Researcher: This site mixes greasy patches with acidic and basic side chains, so a binder has to cover nonpolar surface while accommodating both kinds of charge. The target is an HTH marR-type domain-containing protein from Bacilli, and the design is a 63-residue minibinder.

Target sequence: MSLYEQVKRINEAEYTINRLVFKHYKQYLNSGITTQQAVLLDIVYLLKRITVGEIAIEMNISSSAVSQLIAKLEKKQYIKREVNPQNRREVFITLDDKGMEYFKKQDYVEQQVADKIYSKLSSIEIDELERIVNKLREIAMKEL

Starting binder: MELLRRLLAIAKYLALNPARSRGPRTRRNLREAYSIMMELADLDDDDTEFVIFEARRYLRMRR

The two are predicted to dock like this:
């Protein structure tokens, strides 16, 4: 077996694990929002207090299109508008209760993957896996 | 589909290089990943849904 073939098998195993995670948790994570709405939520989650204009830049769509997505997500309590009390012309978009719950569900899935799959490795095995992946990252940074 | 492969490659790259990729290049790659997701948003097949799910997981791992 060539090194190339062994690397392909490693990649195929990783893909299989991730596909199984997706299949198992997709119904639990089903929120009824569109992909466009999910992208907006990711941006708000990542960047925190952010304006409509800034969201439009990150999504590469018009401010009008962003405002339409915001209106729907606000109605569903995923996001809310917060007026800056020091500058009433500045309005930030932040997560509301459903938005926070949405990302807590994502975090829960990550905890489940660790608890159900990674916990079955010995501590020696998980430490070695982490070391090898970090070593590969360092090699890739130097060689590419 | 080529867009799906590109999306996943970008997301993995960003997840693996969160502390070393700063400023404009990191932000540009992030915007490209989101732009691809927006372009694919109307597709309703399992493979597209899976790749978007996976890419979003990688993007949330960045620090």
């Amino acid at each position: 077996m060539s090194l190339y073939e062994q690397v392909k098998r490693i990649n195929e195993a990783e893909y299989t694990i991730n596909r199984l995670v997706f299949k198992h948790y997709k119904q639990y994570l089903n929120s009824g929002i569109t992909t466009q709405q999910a992208v907006l939520l990711d941006i708000v989650y990542l960047l925190k207090r952010i304006t409509v204009g800034e969201i439009a830049i990150e999504m590469n769509i018009s401010s009008s299109a962003v405002s339409q997505l915001i209106a729907k997500l606000e109605k569903k309590q995923y996001i809310k508008r917060e007026v800056n009390p020091q500058n009433r012309r500045e309005v930030f978009i932040t997560l509301d209760d459903k938005g926070m719950e949405y990302f807590k569900k994502q975090d829960y899935v990550e905890q489940q993957v660790a608890d159900k799959i990674y916990s079955k490795l010995s501590s020696i095995e998980i430490d070695e896996l982490e070391r090898i992946v970090n070593k590969l990252r360092e090699i890739a940074m130097k060689e590419l | 589909m080529e867009l799906l492969r590109r999306l996943l490659a970008i997301a993995k790259y960003l997840a693996l290089n969160p502390a070393r990729s700063r400023g404009p290049r990191t932000r540009r790659n992030l915007r490209e990943a989101y732009s691809i997701m927006m372009e694919l948003a109307d597709l309703d097949d399992d493979d597209t849904e899976f790749v978007i799910f996976e890419a979003r997981r990688y993007l949330r791992m960045r620090r």

Modeller: Every effect I describe rests on a prediction model's assessment of the interface, so structures and outcomes alike are computed, not measured. Each candidate is built on the running best and compared with it.

Researcher: What does Arg27→Ala + Phe53→Arg do to the binder?

Modeller: Predicted affinity decreases sharply, and the binder cannot be reliably placed. In the starting design, Arg27 in helix 2 pairs with target Glu58, while Phe53 in helix 3 rests against target Phe22 and Leu29. Removing a salt bridge and putting charge into a nonpolar patch could both hurt.

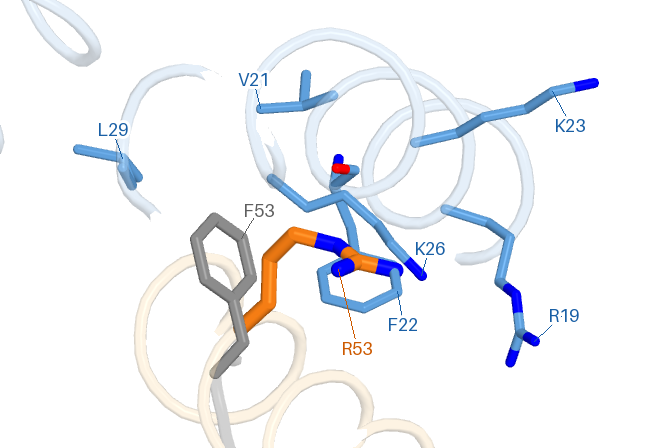
Phe53→Arg overlaid on the earlier pose near target Phe22 and Leu29, with the old side chain gray, the new orange and target residues blue. Throughout, dashed lines are the polar contacts of just the one model drawn; the discussion ignores those that don't recur across predictions.

Researcher: And Asp47→Glu + Leu59→Ile?

Modeller: The modelled interaction gets stronger, making this the running best. The contacts don't explain why: Glu47 only grazes target Arg19, Asp47's salt-bridge partner, and Ile59 hardly reaches target Leu46. Binder Asp46 also loses its bridge to target Lys26.

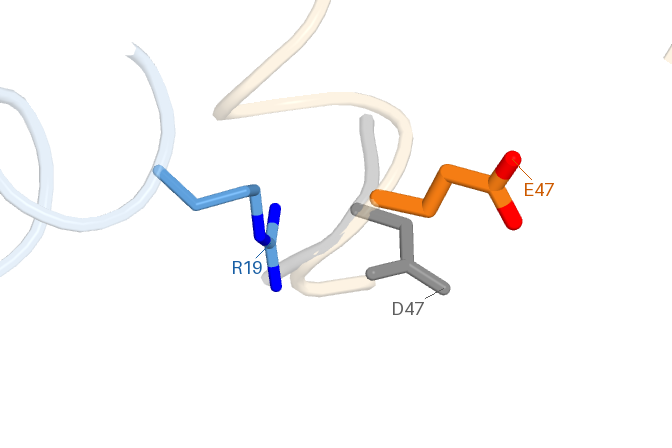
Asp47→Glu beside target Arg19.

Researcher: What about Met38→Leu + Phe53→Ser?

Modeller: This is predicted to diminish binding greatly, leaving no dependable pose. Met38 in helix 2 had nestled among target Gln36, Val39, Met59 and Ile61. Branched leucine may fit there poorly, and small, polar serine probably cannot replace Phe53's ring.

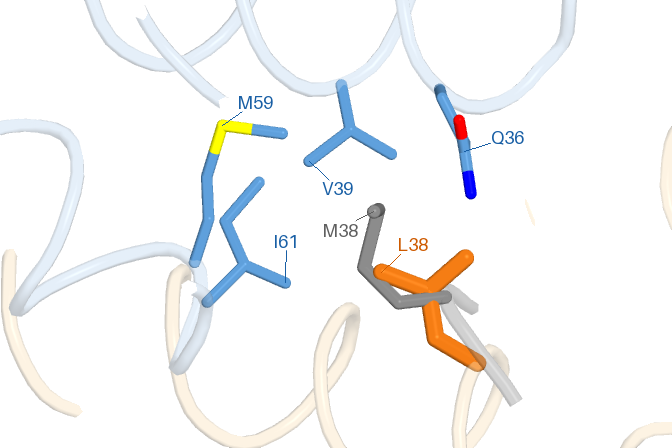
Met38→Leu overlaid on the earlier pose among target Gln36, Val39, Met59 and Ile61.

Researcher: How does Asn17→Val + Met38→His fare?

Modeller: The modelled interaction gets much weaker. Of methionine's target partners, His38 keeps only Gln36, suggesting that a polar ring suits this greasy patch poorly. In a binder loop, Val17 also loses a faint contact with target Met141.

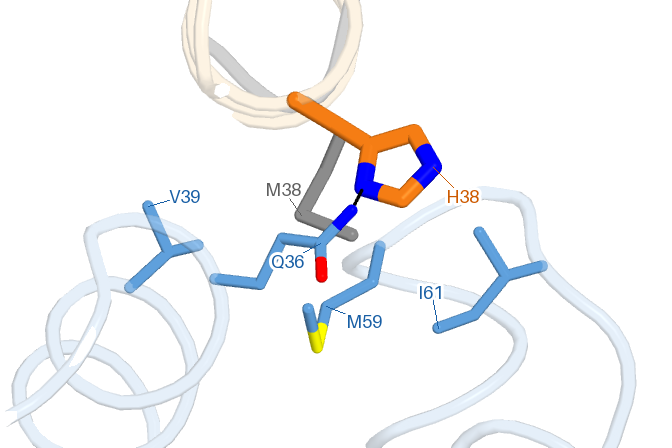
Met38→His with target Gln36, Val39, Met59 and Ile61.

Researcher: And Asn17→Lys + Arg60→Glu?

Modeller: Predicted affinity decreases steeply, and the binder's placement is uncertain. Arg60 in helix 3 had lain against target Tyr45 and Phe103 and hydrogen-bonded to target Gln106. Glutamate is shorter and may be repelled by target Asp42, though Lys17 could contribute too.

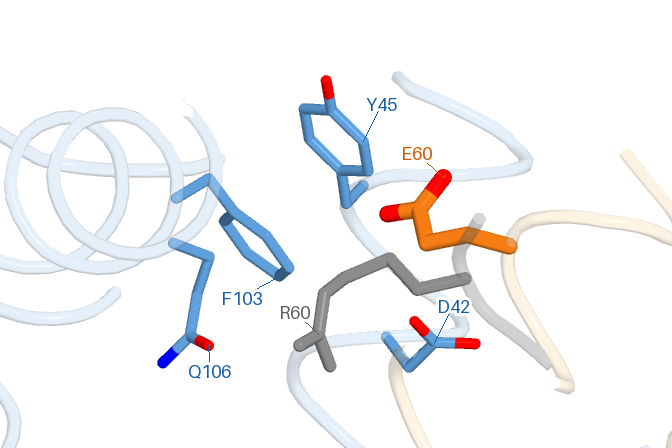
Arg60→Glu near target Asp42, Tyr45, Phe103 and Gln106.

Researcher: What comes of Glu49→Gly + Met61→Leu?

Modeller: Predicted affinity is about unchanged, so the running best stays. Gly49 gives up a salt bridge to target Lys26 and most contact with target Phe22, while Leu61 meets target Glu110 as methionine did. That bridge appears dispensable, although new contacts elsewhere may compensate.

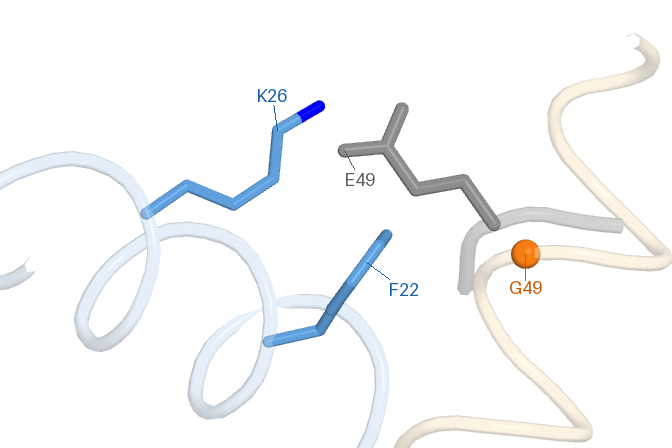
Glu49→Gly beside target Phe22 and Lys26.

Researcher: And Glu49→Gly + Arg56→Lys?

Modeller: The modelled interaction gets weaker. Arg56 in helix 3 had a salt bridge to target Asp42 and a hydrogen bond to target Tyr102; lysine merely brushes them. Since Gly49 was tolerated before, lysine is the likelier cause, despite keeping the charge.

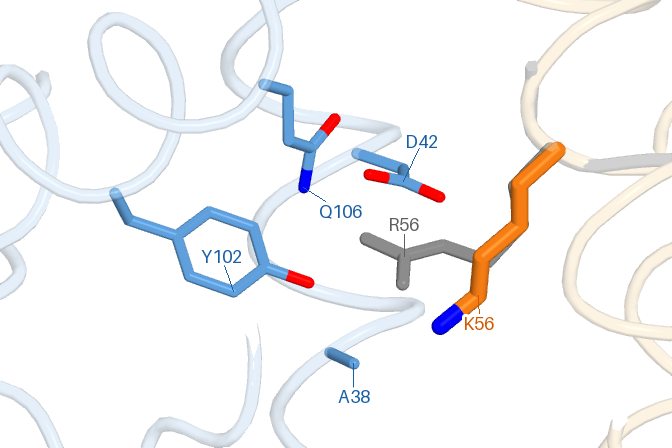
Arg56→Lys near target Ala38, Asp42 and Tyr102.

Researcher: What happens with Arg57→Tyr + Arg60→Ala?

Modeller: Predicted affinity decreases. Tyr57 still contacts target Glu110 but cannot form arginine's salt bridge, and Ala60 falls short of target Tyr45, Phe103 and Gln106. Either loss could matter.

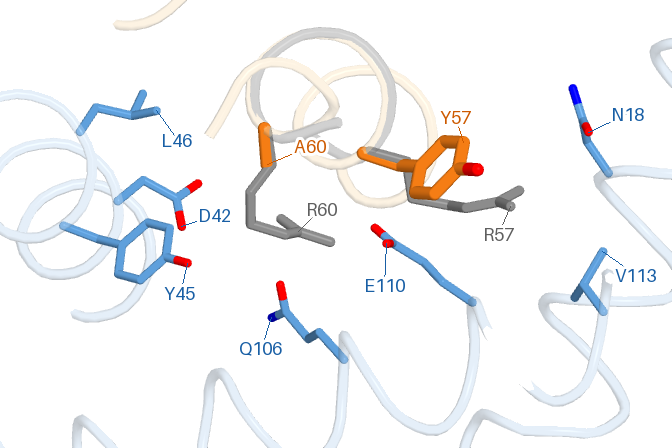
Arg57→Tyr + Arg60→Ala with target Tyr45, Leu46, Gln106 and Glu110.

Researcher: How about Leu16→Val + Phe50→Tyr?

Modeller: The pair is predicted to diminish binding. In helix 1, the shorter Val16 loses contact with target Arg137. In helix 3, Tyr50 retains target Tyr15, Asn18, Arg19 and Phe22 as neighbours, so its contacts reveal no cost from the added hydroxyl.

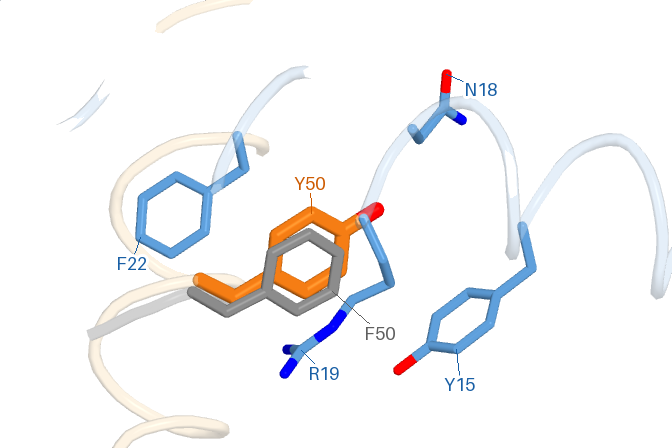
Phe50→Tyr among target Tyr15, Asn18, Arg19 and Phe22.

Researcher: And Phe53→Gln + Arg56→Glu?

Modeller: The modelled interaction gets far weaker, with no trustworthy pose. Plausibly, glutamine covers target Phe22 and Leu29 poorly, while glutamate turns attraction to target Asp42 into repulsion.

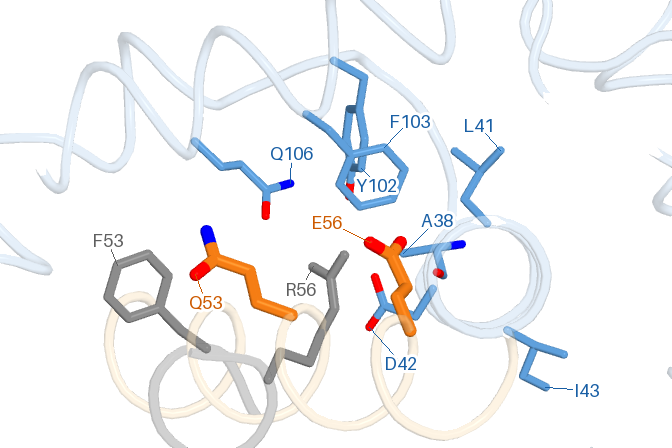
Phe53→Gln + Arg56→Glu overlaid on the earlier pose, with target Ala38, Asp42 and Tyr102.

Researcher: What does Phe50→Leu + Arg57→Lys do?

Modeller: Predicted affinity decreases greatly. Leu50 holds on to target Tyr15 and Phe22 but loses target Asn18 and Arg19, and Lys57 drops the salt bridge to target Glu110. Keeping a side chain's general character may not suffice when its shape changes.

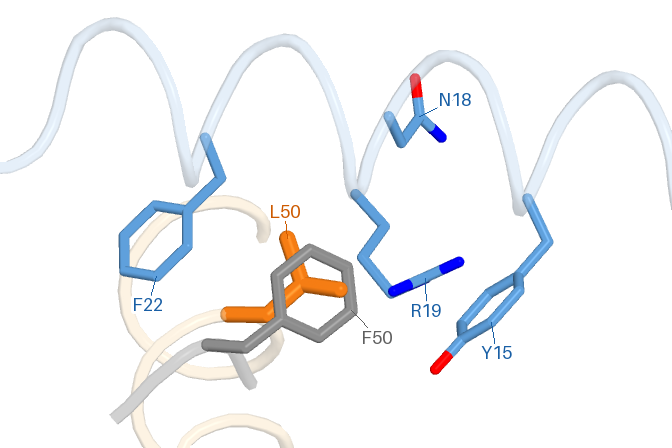
Phe50→Leu among target Tyr15, Asn18, Arg19 and Phe22.

Researcher: And Ser21→Ile + Arg62→Met?

Modeller: This candidate is predicted to boost binding and becomes the running best. Ser21, in a binder loop, had no lasting contact, whereas isoleucine lies against target Leu46 and Leu47. Binder Arg22 also gains a hydrogen bond to target Leu47's backbone, although binder Arg57 loses its salt bridge. Position 62 makes no steady contact either way, so the loop is the likelier source, though neither substitution is isolated.

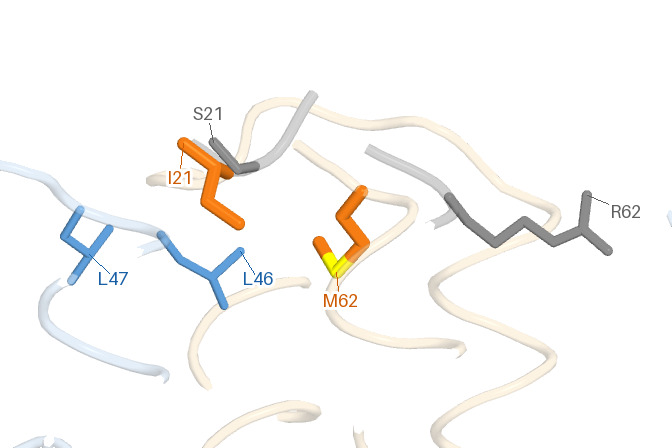
Ser21→Ile + Arg62→Met with target Leu46 and Leu47.

Researcher: How does Met38→Tyr + Arg57→Lys fare?

Modeller: The modelled interaction gets weaker. Tyr38 keeps target Gln36 and Met59 and adds target Ile61, while position 57 only skims target Asn18 and Glu110 before and after. These contacts leave the decline unexplained.

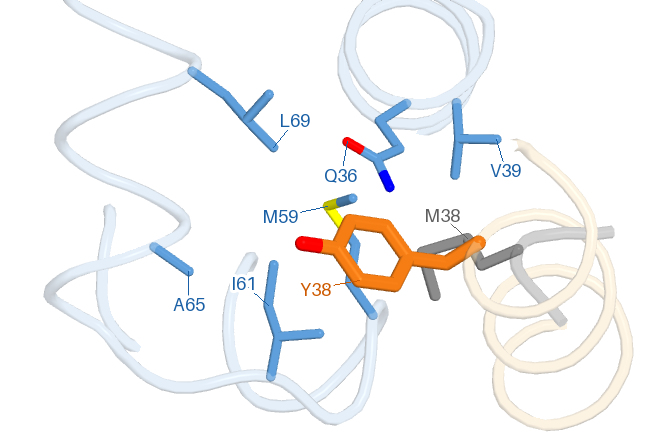
Met38→Tyr near target Gln36, Val39, Met59 and Ile61.

Researcher: What about Tyr34→Phe + Glu49→Gln?

Modeller: Predicted affinity holds roughly steady, and neither substitution is kept. Phe34 in helix 2 covers target Val39 and Ile43 as tyrosine did, suggesting the hydroxyl matters little. Gln49 loses the bridge to target Lys26, again without evident cost.

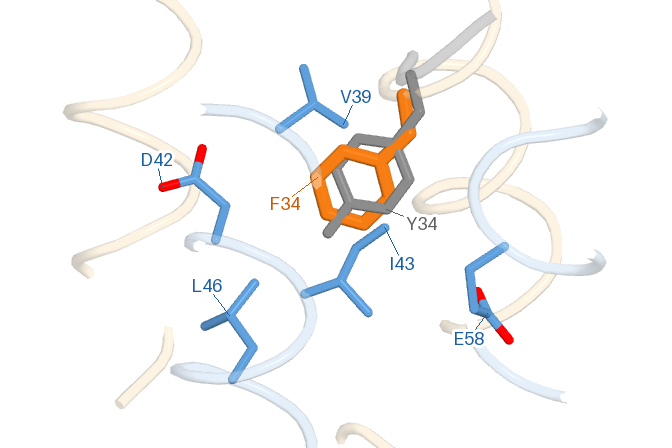
Tyr34→Phe beside target Val39 and Ile43.

Researcher: And Glu54→Asp + Arg56→Gln?

Modeller: The modelled interaction is about as strong, so the running best stands. Gln56 replaces the salt bridge to target Asp42 with a hydrogen bond and loses target Tyr102. Asp54 adds a hydrogen bond to target Asn18, and binder Arg57 regains its bridge to target Glu110. A neutral hydrogen-bond donor may suffice at 56, or those gains may mask a loss.

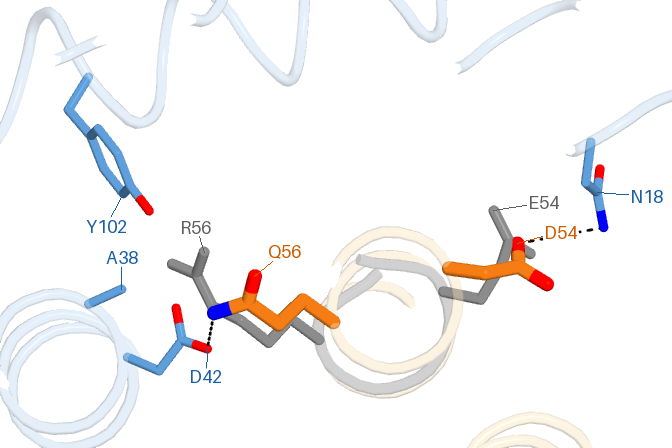
Glu54→Asp + Arg56→Gln with target Asn18, Asp42 and Tyr102.

Researcher: What comes of Arg27→Pro + Phe50→Tyr?

Modeller: Predicted affinity decreases. Pro27 abandons target Glu58 and Leu47, and binder Arg22 also lets go of that leucine, perhaps because proline disturbs helix 2 and the preceding loop. Tyr50 keeps the ring's contacts, but its appearance in another setback leaves it suspect.

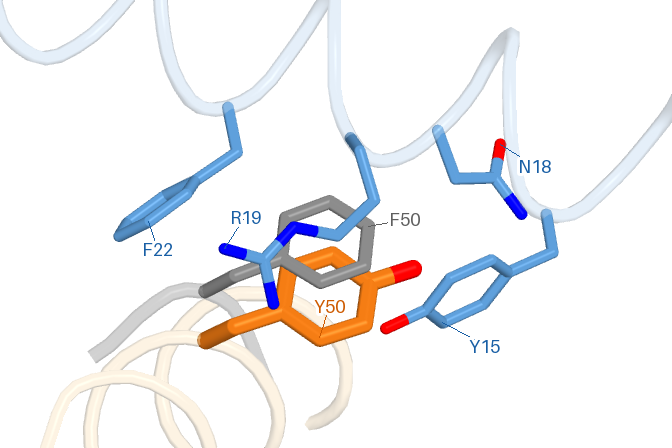
Phe50→Tyr against target Tyr15, Asn18, Arg19 and Phe22.

Researcher: And Leu30→Arg + Arg63→Ala?

Modeller: Predicted affinity increases, and both substitutions are kept. Leu30 in helix 2 scarcely reached target Leu46; arginine lies against it and pairs with target Glu58, while binder Arg31 loses its bridge to that glutamate. Terminal Ala63 keeps target Tyr45 and adds target Leu46. Arginine's nonpolar stem and charged tip seem suited to this mixed surface, though either substitution could be responsible.

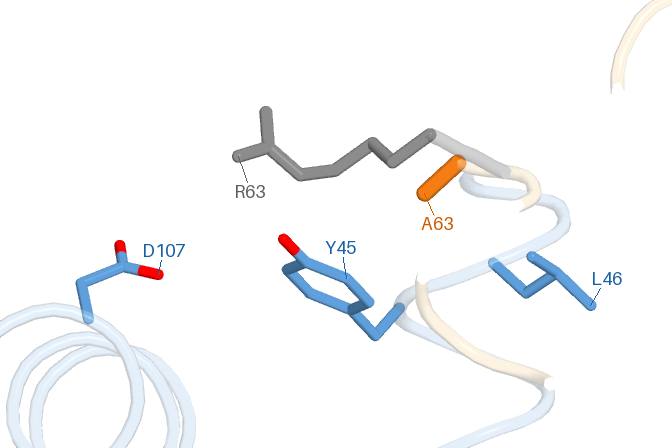
Arg63→Ala near target Tyr45, Leu46 and Asp107.

Researcher: Which design is best overall?

Modeller: The one carrying Ser21→Ile + Leu30→Arg + Asp47→Glu + Leu59→Ile + Arg62→Met + Arg63→Ala. Its interface is confidently predicted, and its modelled interaction is far stronger than the starting design's.

Final binder: MELLRRLLAIAKYLALNPARIRGPRTRRNRREAYSIMMELADLDDDETEFVIFEARRYIRMMA

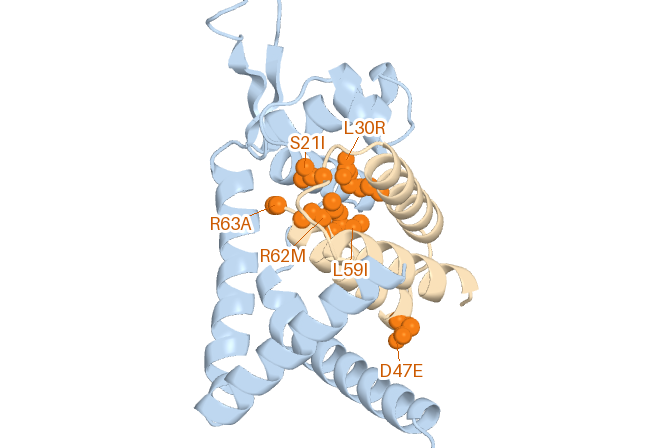
The whole final complex, with the target pale blue, the binder pale orange and side chains differing from the start as orange spheres.

Researcher: So what does this target want from a binder?

Modeller: The predictions favor nonpolar packing from binder helices 2 and 3: Phe50 and Phe53 around target Phe22, flexible Met38 beside target Met59, and an aromatic ring at 34 over target Val39 and Ile43. Around these, they favor a hydrophobic loop residue at 21 against target Leu46 and Leu47, arginines at 27 and 30 facing target Glu58, and Arg60 reaching target Asp42 and Gln106. Binder position 56 appears to accept arginine or glutamine opposite target Asp42, and 49 looks permissive.

Because substitutions came in pairs, individual preferences remain inferences. Still, the predictions argue against polar replacements for binder Phe53, acids at 56 or 60, lysine at 56, and the replacements tried for Arg27, Met38 and Phe50, even those that look conservative.